The target was a bacterial quercetin dioxygenase-like cupin family protein.

Target sequence: MDTLIRRAEARRTTTPNATMTTFASPTQGASRQALWRVEMAPGAAGPDHVMAGEQIWAVVAGAARVEVAGEVADLGPGDTLVLPAGVLRRIHADADRGLEAVVTGPGDDTASGPGREPVVPPWIA

Starting nanobody (VHH), numbered sequentially along the chain: DVQLVESGGGLVQAGGSLRLSCAASGFTFSSKEMYWGRQAPGKGREWVSGISHDGSFTAYASSVKGRFTISRDNAKNTLYLQMNNLKPEDTALYYCARFNLSSGGPKIYWGQGTQVTVSS

Predicted structure:
Amino acid sequence: MDTLIRRAEARRTTTPNATMTTFASPTQGASRQALWRVEMAPGAAGPDHVMAGEQIWAVVAGAARVEVAGEVADLGPGDTLVLPAGVLRRIHADADRGLEAVVTGPGDDTASGPGREPVVPPWIA
Amino acid sequence: DVQLVESGGGLVQAGGSLRLSCAASGFTFSSKEMYWGRQAPGKGREWVSGISHDGSFTAYASSVKGRFTISRDNAKNTLYLQMNNLKPEDTALYYCARFNLSSGGPKIYWGQGTQVTVSS
Repeated sequence: MDTLIRRAEARRTTTPNATMTTFASPTQGASRQALWRVEMAPGAAGPDHVMAGEQIWAVVAGAARVEVAGEVADLGPGDTLVLPAGVLRRIHADADRGLEAVVTGPGDDTASGPGREPVVPPWIA
Repeated sequence: DVQLVESGGGLVQAGGSLRLSCAASGFTFSSKEMYWGRQAPGKGREWVSGISHDGSFTAYASSVKGRFTISRDNAKNTLYLQMNNLKPEDTALYYCARFNLSSGGPKIYWGQGTQVTVSS
């Protein structure tokens, strides 16, 4: 597996709430870490969920309101949020500007929602 | 003066059960999401389970799901972890934890931990 991943080779995954572009992962560059871009349309909101591993979110454009462990963080371009393992989170993209962020975390990380089995998200795998 | 004091660890044979407790003080326990983590010898800390402030949302690491149950009693300011069908790989120092988001960024408050040793 090649360790240089060209822009044209980046893998895209679309959910109802976001589009993820995977730059590197276990199946893309044989990395133990995953790195991807998240794009959320204006006003989009993701689900409540937890991740078994730590994630780092770096906002590139737009803005987000992040509900995290019952508290709120407001993020703009250039802000970085470290989300510890196991902390309940929900991401809200700005109503006008949407959100673009680069995110990293463990390549074997799992996401859990209410009543759901833990699963490695496709954009991390 | 946040304090988290774990208890209930011990030595148990594989297949056995233990119930861990965490007594919390120095904050409004009923308003905070709570967690269990563990650290095996020579390894980093790993998240085990979490529970929302009212208990309505729980989540588990893949390695413990179906065997461990997190719960809380907000009237007693106490967090619990029921551990069933224990395996030697569950041997670790178990910590309860609280997350807080502050102006300096996220902080995790850990207890001292309670040792769980599972013999084969």

All structures and binding outcomes here were computed, and none was measured.

The first mutant was E33Q+I108M. The binder's Glu33, in CDR1, lay against target Ala69 and Leu88 and hydrogen-bonded to the Leu88 backbone, while Ile108, in CDR3, rested on target Pro84. The predicted verdict on the pair was greatly reduced binding. No reliable pose emerged, so the new contacts were unknown, and neither edit could be blamed alone.

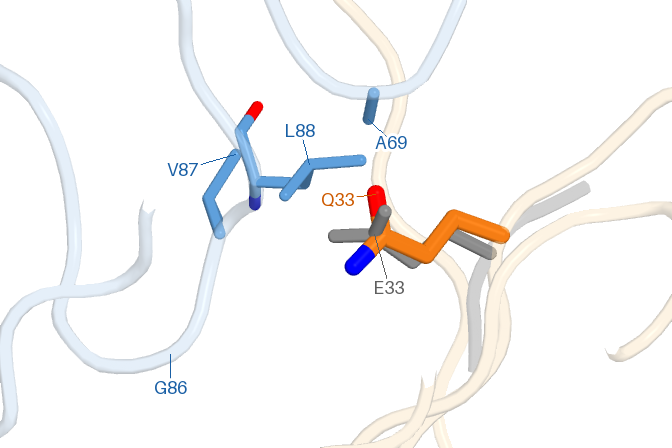
E33Q beside target Ala69, Val87 and Leu88, with the old side chain gray, the new one orange and target residues blue. In every panel, a dashed line is a polar contact in that particular model; some don't hold up in repeat predictions, and the text doesn't count them.

K32Y+F99P changed two binder loops. Lys32 in CDR1 formed a salt bridge with target Glu71, and Phe99 in CDR3 covered target Val68, Ala69, Pro84 and Val87. As a result of these edits, much of the predicted affinity was lost. The complex could not be modelled with confidence. Proline may have uncovered the hydrophobic patch or bent CDR3, though its effect was not separated from that of K32Y.

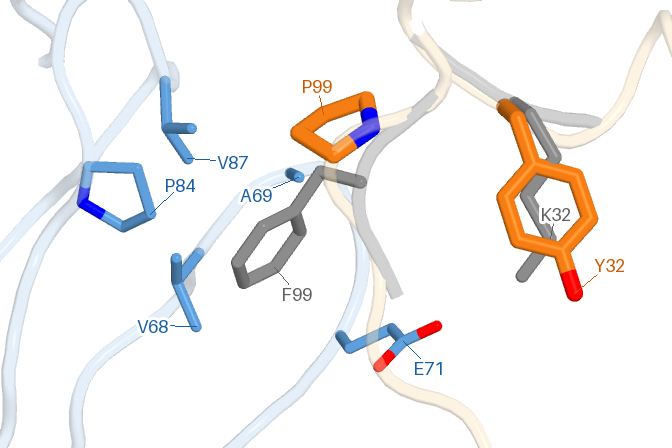
K32Y+F99P overlaid on the earlier pose, near target Val68, Ala69, Glu71, Pro84 and Val87.

E33R reversed the charge of binder Glu33, the neighbour of target Ala69 and Leu88. This variant was predicted to be a far weaker binder than the running best. Its placement was uncertain, but arginine was plausibly too long for the site and unable to reproduce the hydrogen bond to the target backbone.

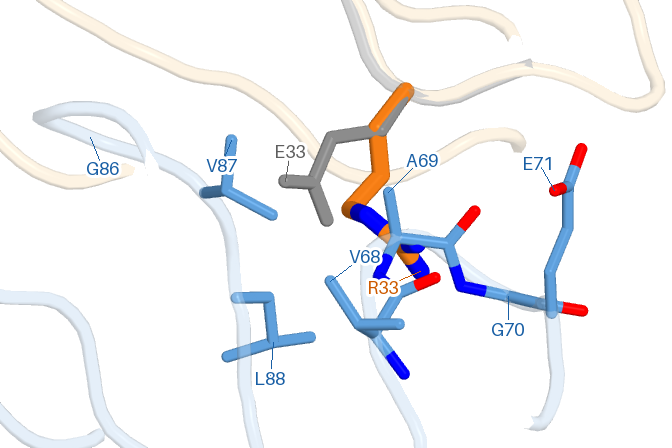
E33R overlaid on the earlier pose, near target Ala69, Glu71 and Leu88.

F57N put a small amide in place of the binder's CDR2 Phe57, whose ring sat among target Val50, Leu88, Gly113 and Pro114. The computed verdict on F57N was sharply reduced binding. There was no dependable structure to inspect. Asparagine probably offered too little nonpolar surface to span this part of the target.

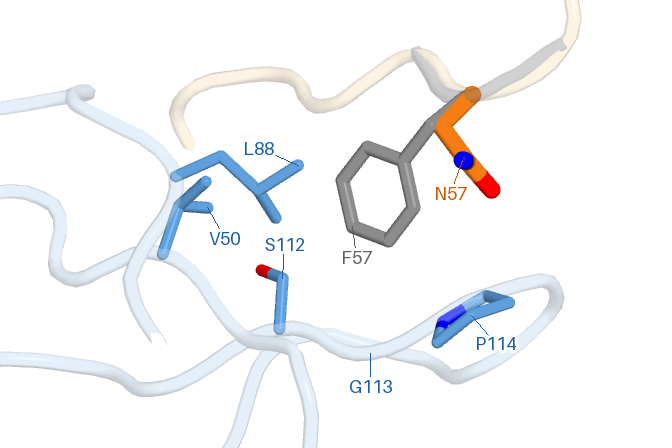
F57N overlaid on the earlier pose, among target Val50, Leu88, Gly113 and Pro114.

E33M exchanged binder Glu33, with its hydrogen bond to target Leu88, for a flexible nonpolar residue. As a result of E33M, modelled affinity fell steeply. The methionine's contacts could not be assigned. Although target Ala69 and Leu88 were nonpolar, hydrophobicity alone apparently did not make up for the carboxylate.

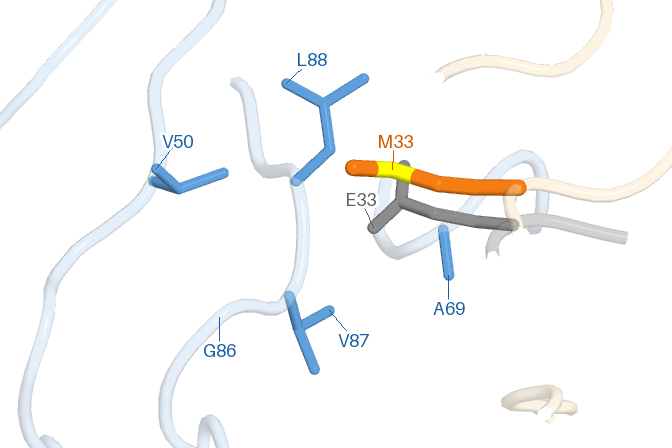
E33M with target Val50, Ala69, Val87 and Leu88.

I108V removed one carbon from binder Ile108, which touched only target Pro84. The I108V variant was expected to be a weaker binder than the running best. No trustworthy pose was obtained. In this background, the shorter side chain may have reached the proline ring less well.

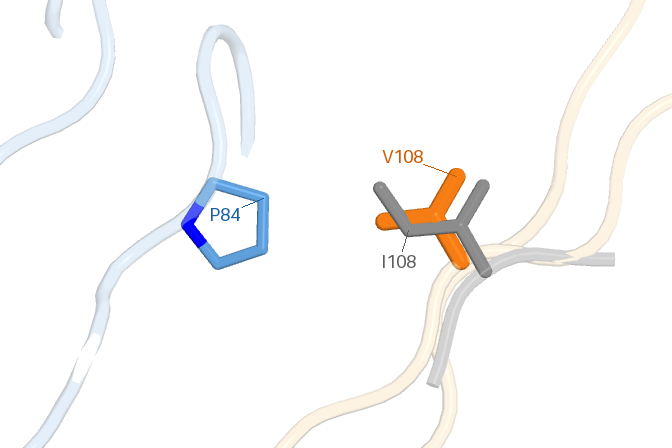
I108V next to target Pro84.

S31D+E33G moved an acidic group along CDR1. Binder Ser31 had no persistent target contact, whereas Glu33 met target Ala69 and Leu88. The predicted verdict on this mutant was reduced binding. Its binding geometry stayed unresolved. Glycine could not supply a side-chain hydrogen bond and may have loosened the loop, but the new aspartate could also have contributed.

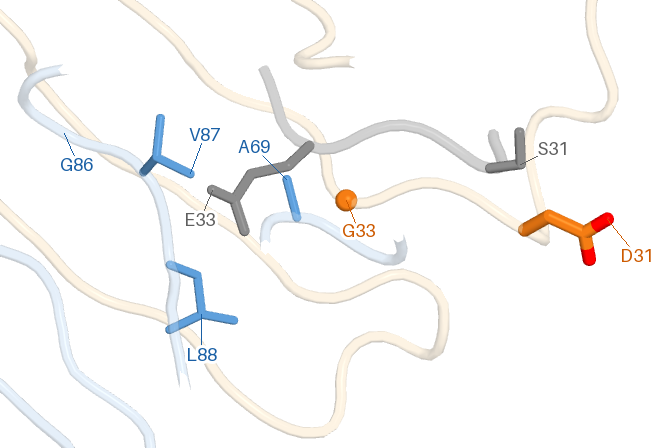
S31D+E33G with target Ala69, Gly86, Val87 and Leu88.

F57T+I108L replaced the binder ring that lay on target Val50, Leu88, Gly113 and Pro114, along with the isoleucine on target Pro84. As a result of the two edits, a large share of computed affinity was lost. The model settled on no clear arrangement. The loss resembled that of F57N, consistent with a need for a broad nonpolar side chain at position 57, although leucine's part was unknown.

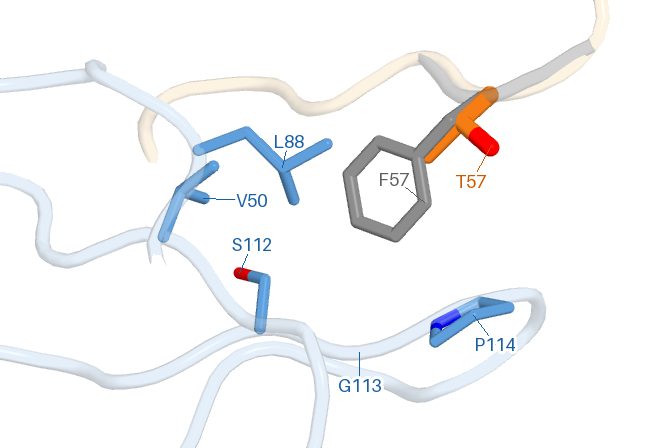
F57T overlaid on the earlier pose, near target Val50, Leu88 and Pro114.

E33D kept the charge of binder Glu33 but shortened the side chain that reached target Ala69 and the Leu88 backbone. This variant was modelled as a weaker binder than the running best, which was still the starting design. Its contacts were uncertain. The drop was milder than with arginine or methionine, suggesting that an acid suited the site but that aspartate fell short in this setting.

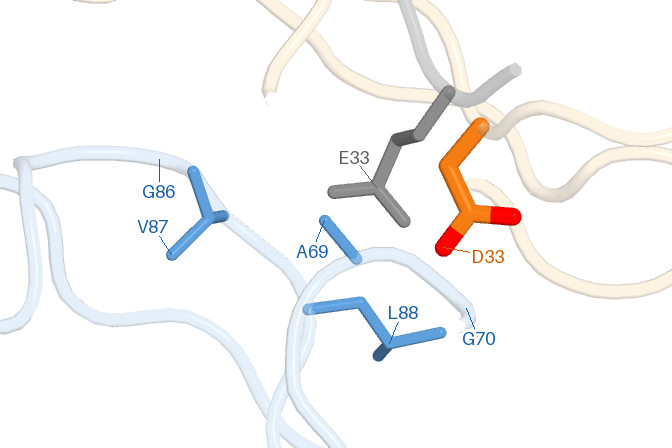
E33D with target Ala69, Gly70, Val87 and Leu88.

K32T+A59L altered binder Lys32, the salt-bridge partner of target Glu71, and Ala59 in CDR2, which touched target Val50. The computed verdict on K32T+A59L was reduced binding. Neither new side chain could be placed reliably. Crowding of Val50 by leucine and loss of the charge pair were both possible causes.

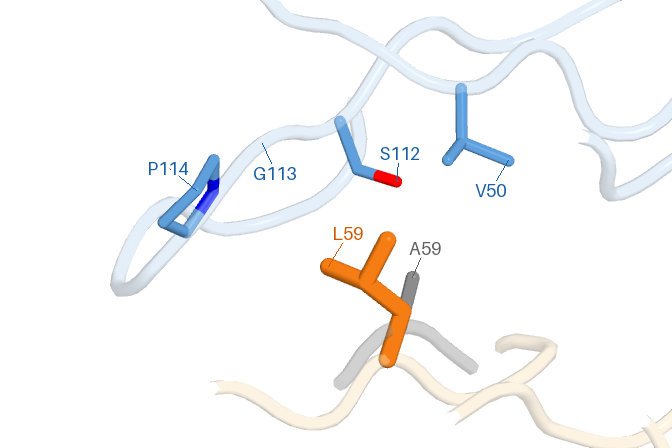
A59L beside target Val50, Ser112, Gly113 and Pro114.

E33I+L101N changed binder Glu33, beside target Ala69 and Leu88, and Leu101 in CDR3. The leucine lay against target Glu71 and Ala73 and made a backbone hydrogen bond to Glu71. As a result of these edits, predicted affinity dropped heavily. No convincing complex was found. The mutant may have given up both a polar contact in CDR1 and nonpolar packing in CDR3.

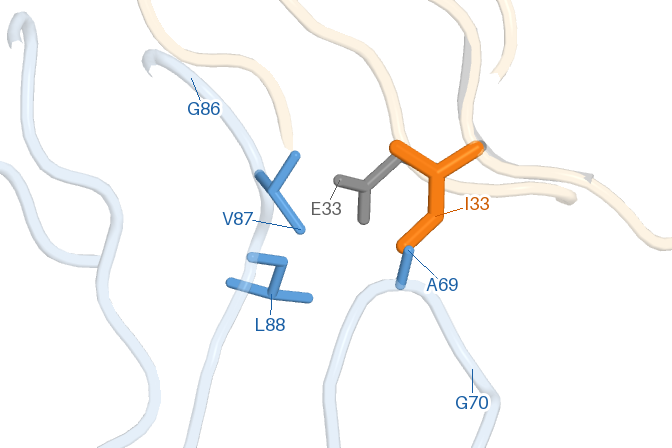
E33I overlaid on the earlier pose, near target Ala69, Gly70 and Leu88.

F57Y+P106L added a hydroxyl to the binder ring facing target Val50, Leu88, Gly113 and Pro114, and replaced CDR3 Pro106, which rested on target Pro84. The variant was predicted to bind more weakly than the running best. Its pose was too uncertain to interpret. Burying a hydroxyl or making CDR3 more flexible could each have carried a cost.

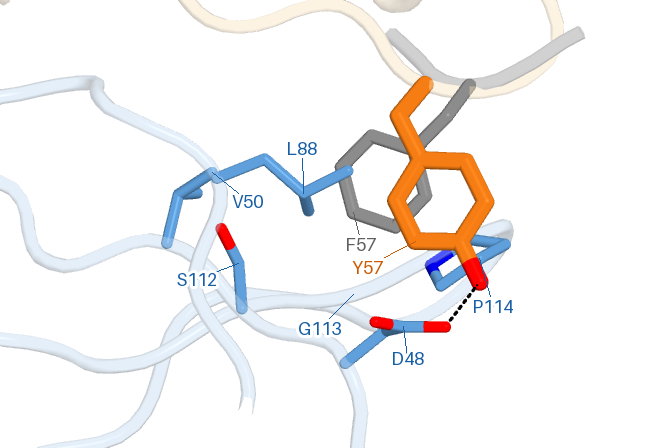
F57Y among target Asp48, Val50, Leu88 and Pro114.

Y35A cut the binder's CDR1 Tyr35, which lay against target Gly86 and Val87, back to a methyl group. The predicted verdict on Y35A was greatly improved binding, and this mutant became the running best. Ala35 made no lasting target contact, but the interface shifted around it. Binder Glu33 gained contact with target Val87, framework Ser62 with target Pro118, and Phe99 with target Gly86. Meanwhile, binder Lys32 lost its salt bridge to Glu71, Glu33 left target Ala69, and Phe57 left target Val50. The bulky tyrosine had perhaps propped the surfaces apart, and removing it may have let the target loop settle more comfortably.

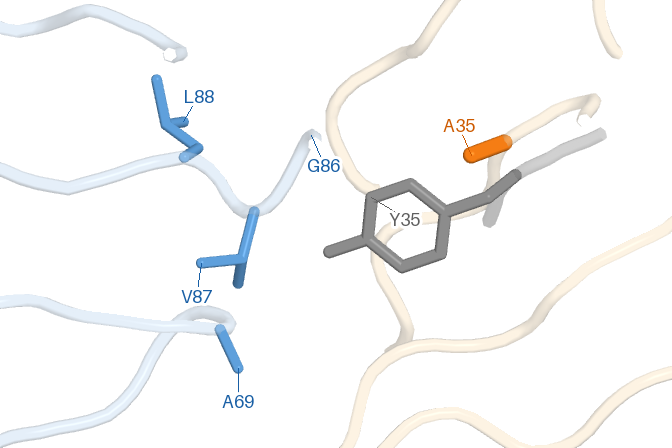
Y35A with target Ala69, Gly86, Val87 and Leu88.

F99R was made with Y35A carried forward. In that design, binder Phe99 leaned on target Gly86 and Val87. As a result of F99R, expected affinity fell sharply. The arginine's position could not be established, but a charged group probably fitted poorly against this uncharged loop, where burial would have stripped it of water.

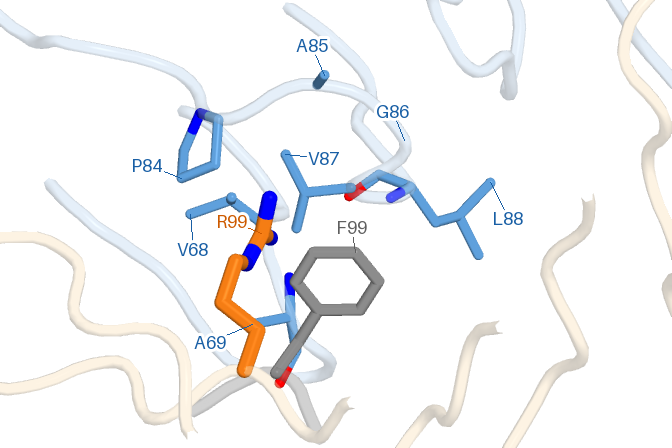
F99R overlaid on the earlier pose, near target Ala69, Pro84, Gly86 and Val87.

E33D+I108A shortened two more binder side chains in the Y35A design. Glu33 touched target Val87 and Leu88 and hydrogen-bonded to the Leu88 backbone, and Ile108 sat on target Pro84. This variant was predicted to be a far stronger binder than the running best, and both edits were kept. Asp33 only grazed target Ala69, Gly70 and Leu88, and Ala108 just brushed Pro84, while binder Phe57 regained target Val50. The edited residues' own contacts did not explain the gain, so the smaller side chains may have allowed better seating elsewhere. E33D and I108V had each lowered predicted binding in the starting design, which suggested that the benefit depended on Ala35, on alanine at 108, or on the combination.

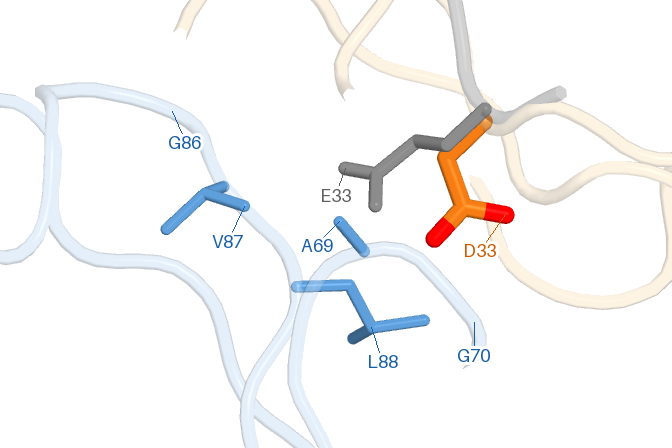
E33D beside target Ala69, Gly70, Gly86, Val87 and Leu88.

P106N was added to Y35A+E33D+I108A, in which binder Pro106 nestled against target Val68, Leu81 and Pro84. The computed verdict on P106N was severely reduced binding. No credible pose was available. Asparagine likely matched this hydrophobic patch poorly and lacked the ring that restrained the CDR3 backbone.

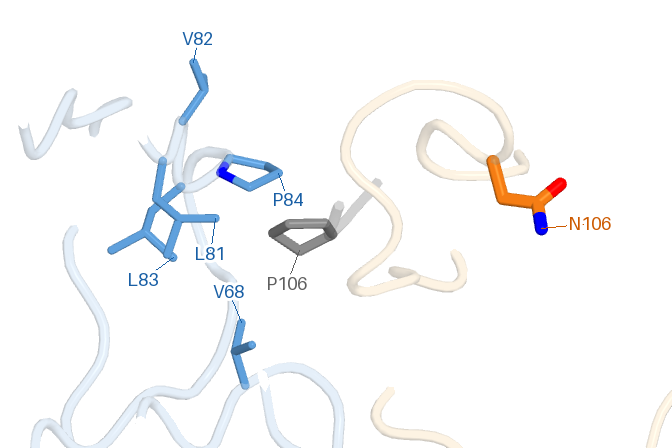
P106N overlaid on the earlier pose, near target Val68, Leu81 and Pro84.

D33F+F57R changed binder Asp33, which lightly touched target Ala69, Gly70 and Leu88, and Phe57, which now spanned target Asp48, His49, Val50, Leu88, Gly113 and Pro114. As a result of the pair, much of the modelled affinity was lost. The new contacts remained undetermined. Phenylalanine may have crowded position 33, and arginine may have been a poor substitute for the ring at 57 despite nearby Asp48, but the two effects could not be separated.

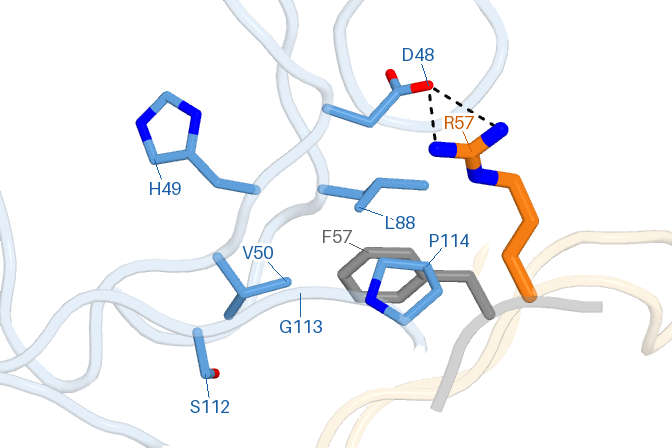
F57R among target Asp48, His49, Val50, Leu88 and Pro114.

The best design overall was E33D+Y35A+I108A, which had a confidently modelled interface and was predicted to bind far better than the starting nanobody.

Final sequence: DVQLVESGGGLVQAGGSLRLSCAASGFTFSSKDMAWGRQAPGKGREWVSGISHDGSFTAYASSVKGRFTISRDNAKNTLYLQMNNLKPEDTALYYCARFNLSSGGPKAYWGQGTQVTVSS

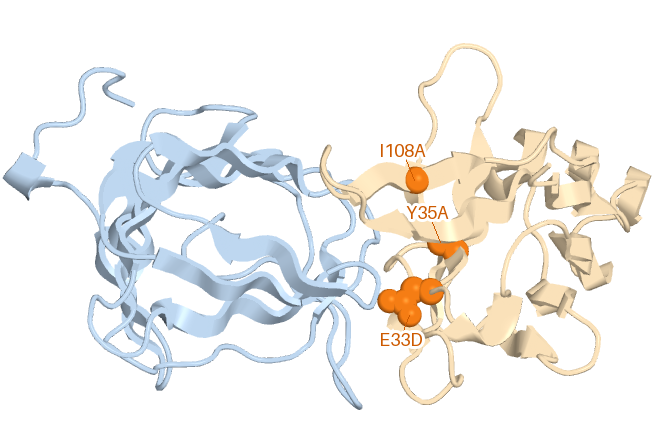
The final complex, with the target pale blue, the binder pale orange and the side chains from E33D, Y35A and I108A as orange spheres.

The predictions favored a mostly nonpolar grip on this target. Binder Phe57 covered the surface around target Val50, Leu88 and Pro114. In CDR3, Phe99 met target Ala69, Gly86 and Val87, Leu101 lay along target Val68 and Glu71 to Ala73, and Pro106 fitted against target Val68, Leu81 and Pro84. The framework also contributed, although it was never edited: Trp47 touched target Val50, Ala52, Ala85 and Gly86, and Ser62 and Lys65 reached target Pro118.

The favored pattern was phenylalanine at binder positions 57 and 99, proline at 106 and, less certainly, leucine at 101, with small residues nearby: alanine at 35 and, in that background, aspartate at 33 paired with alanine at 108. The starting salt bridge to target Glu71 was dispensable. The changes to avoid, by these predictions, were polar or charged replacements for the hydrophobic anchors, long nonpolar or positive side chains at 33, and a bulky tyrosine at 35.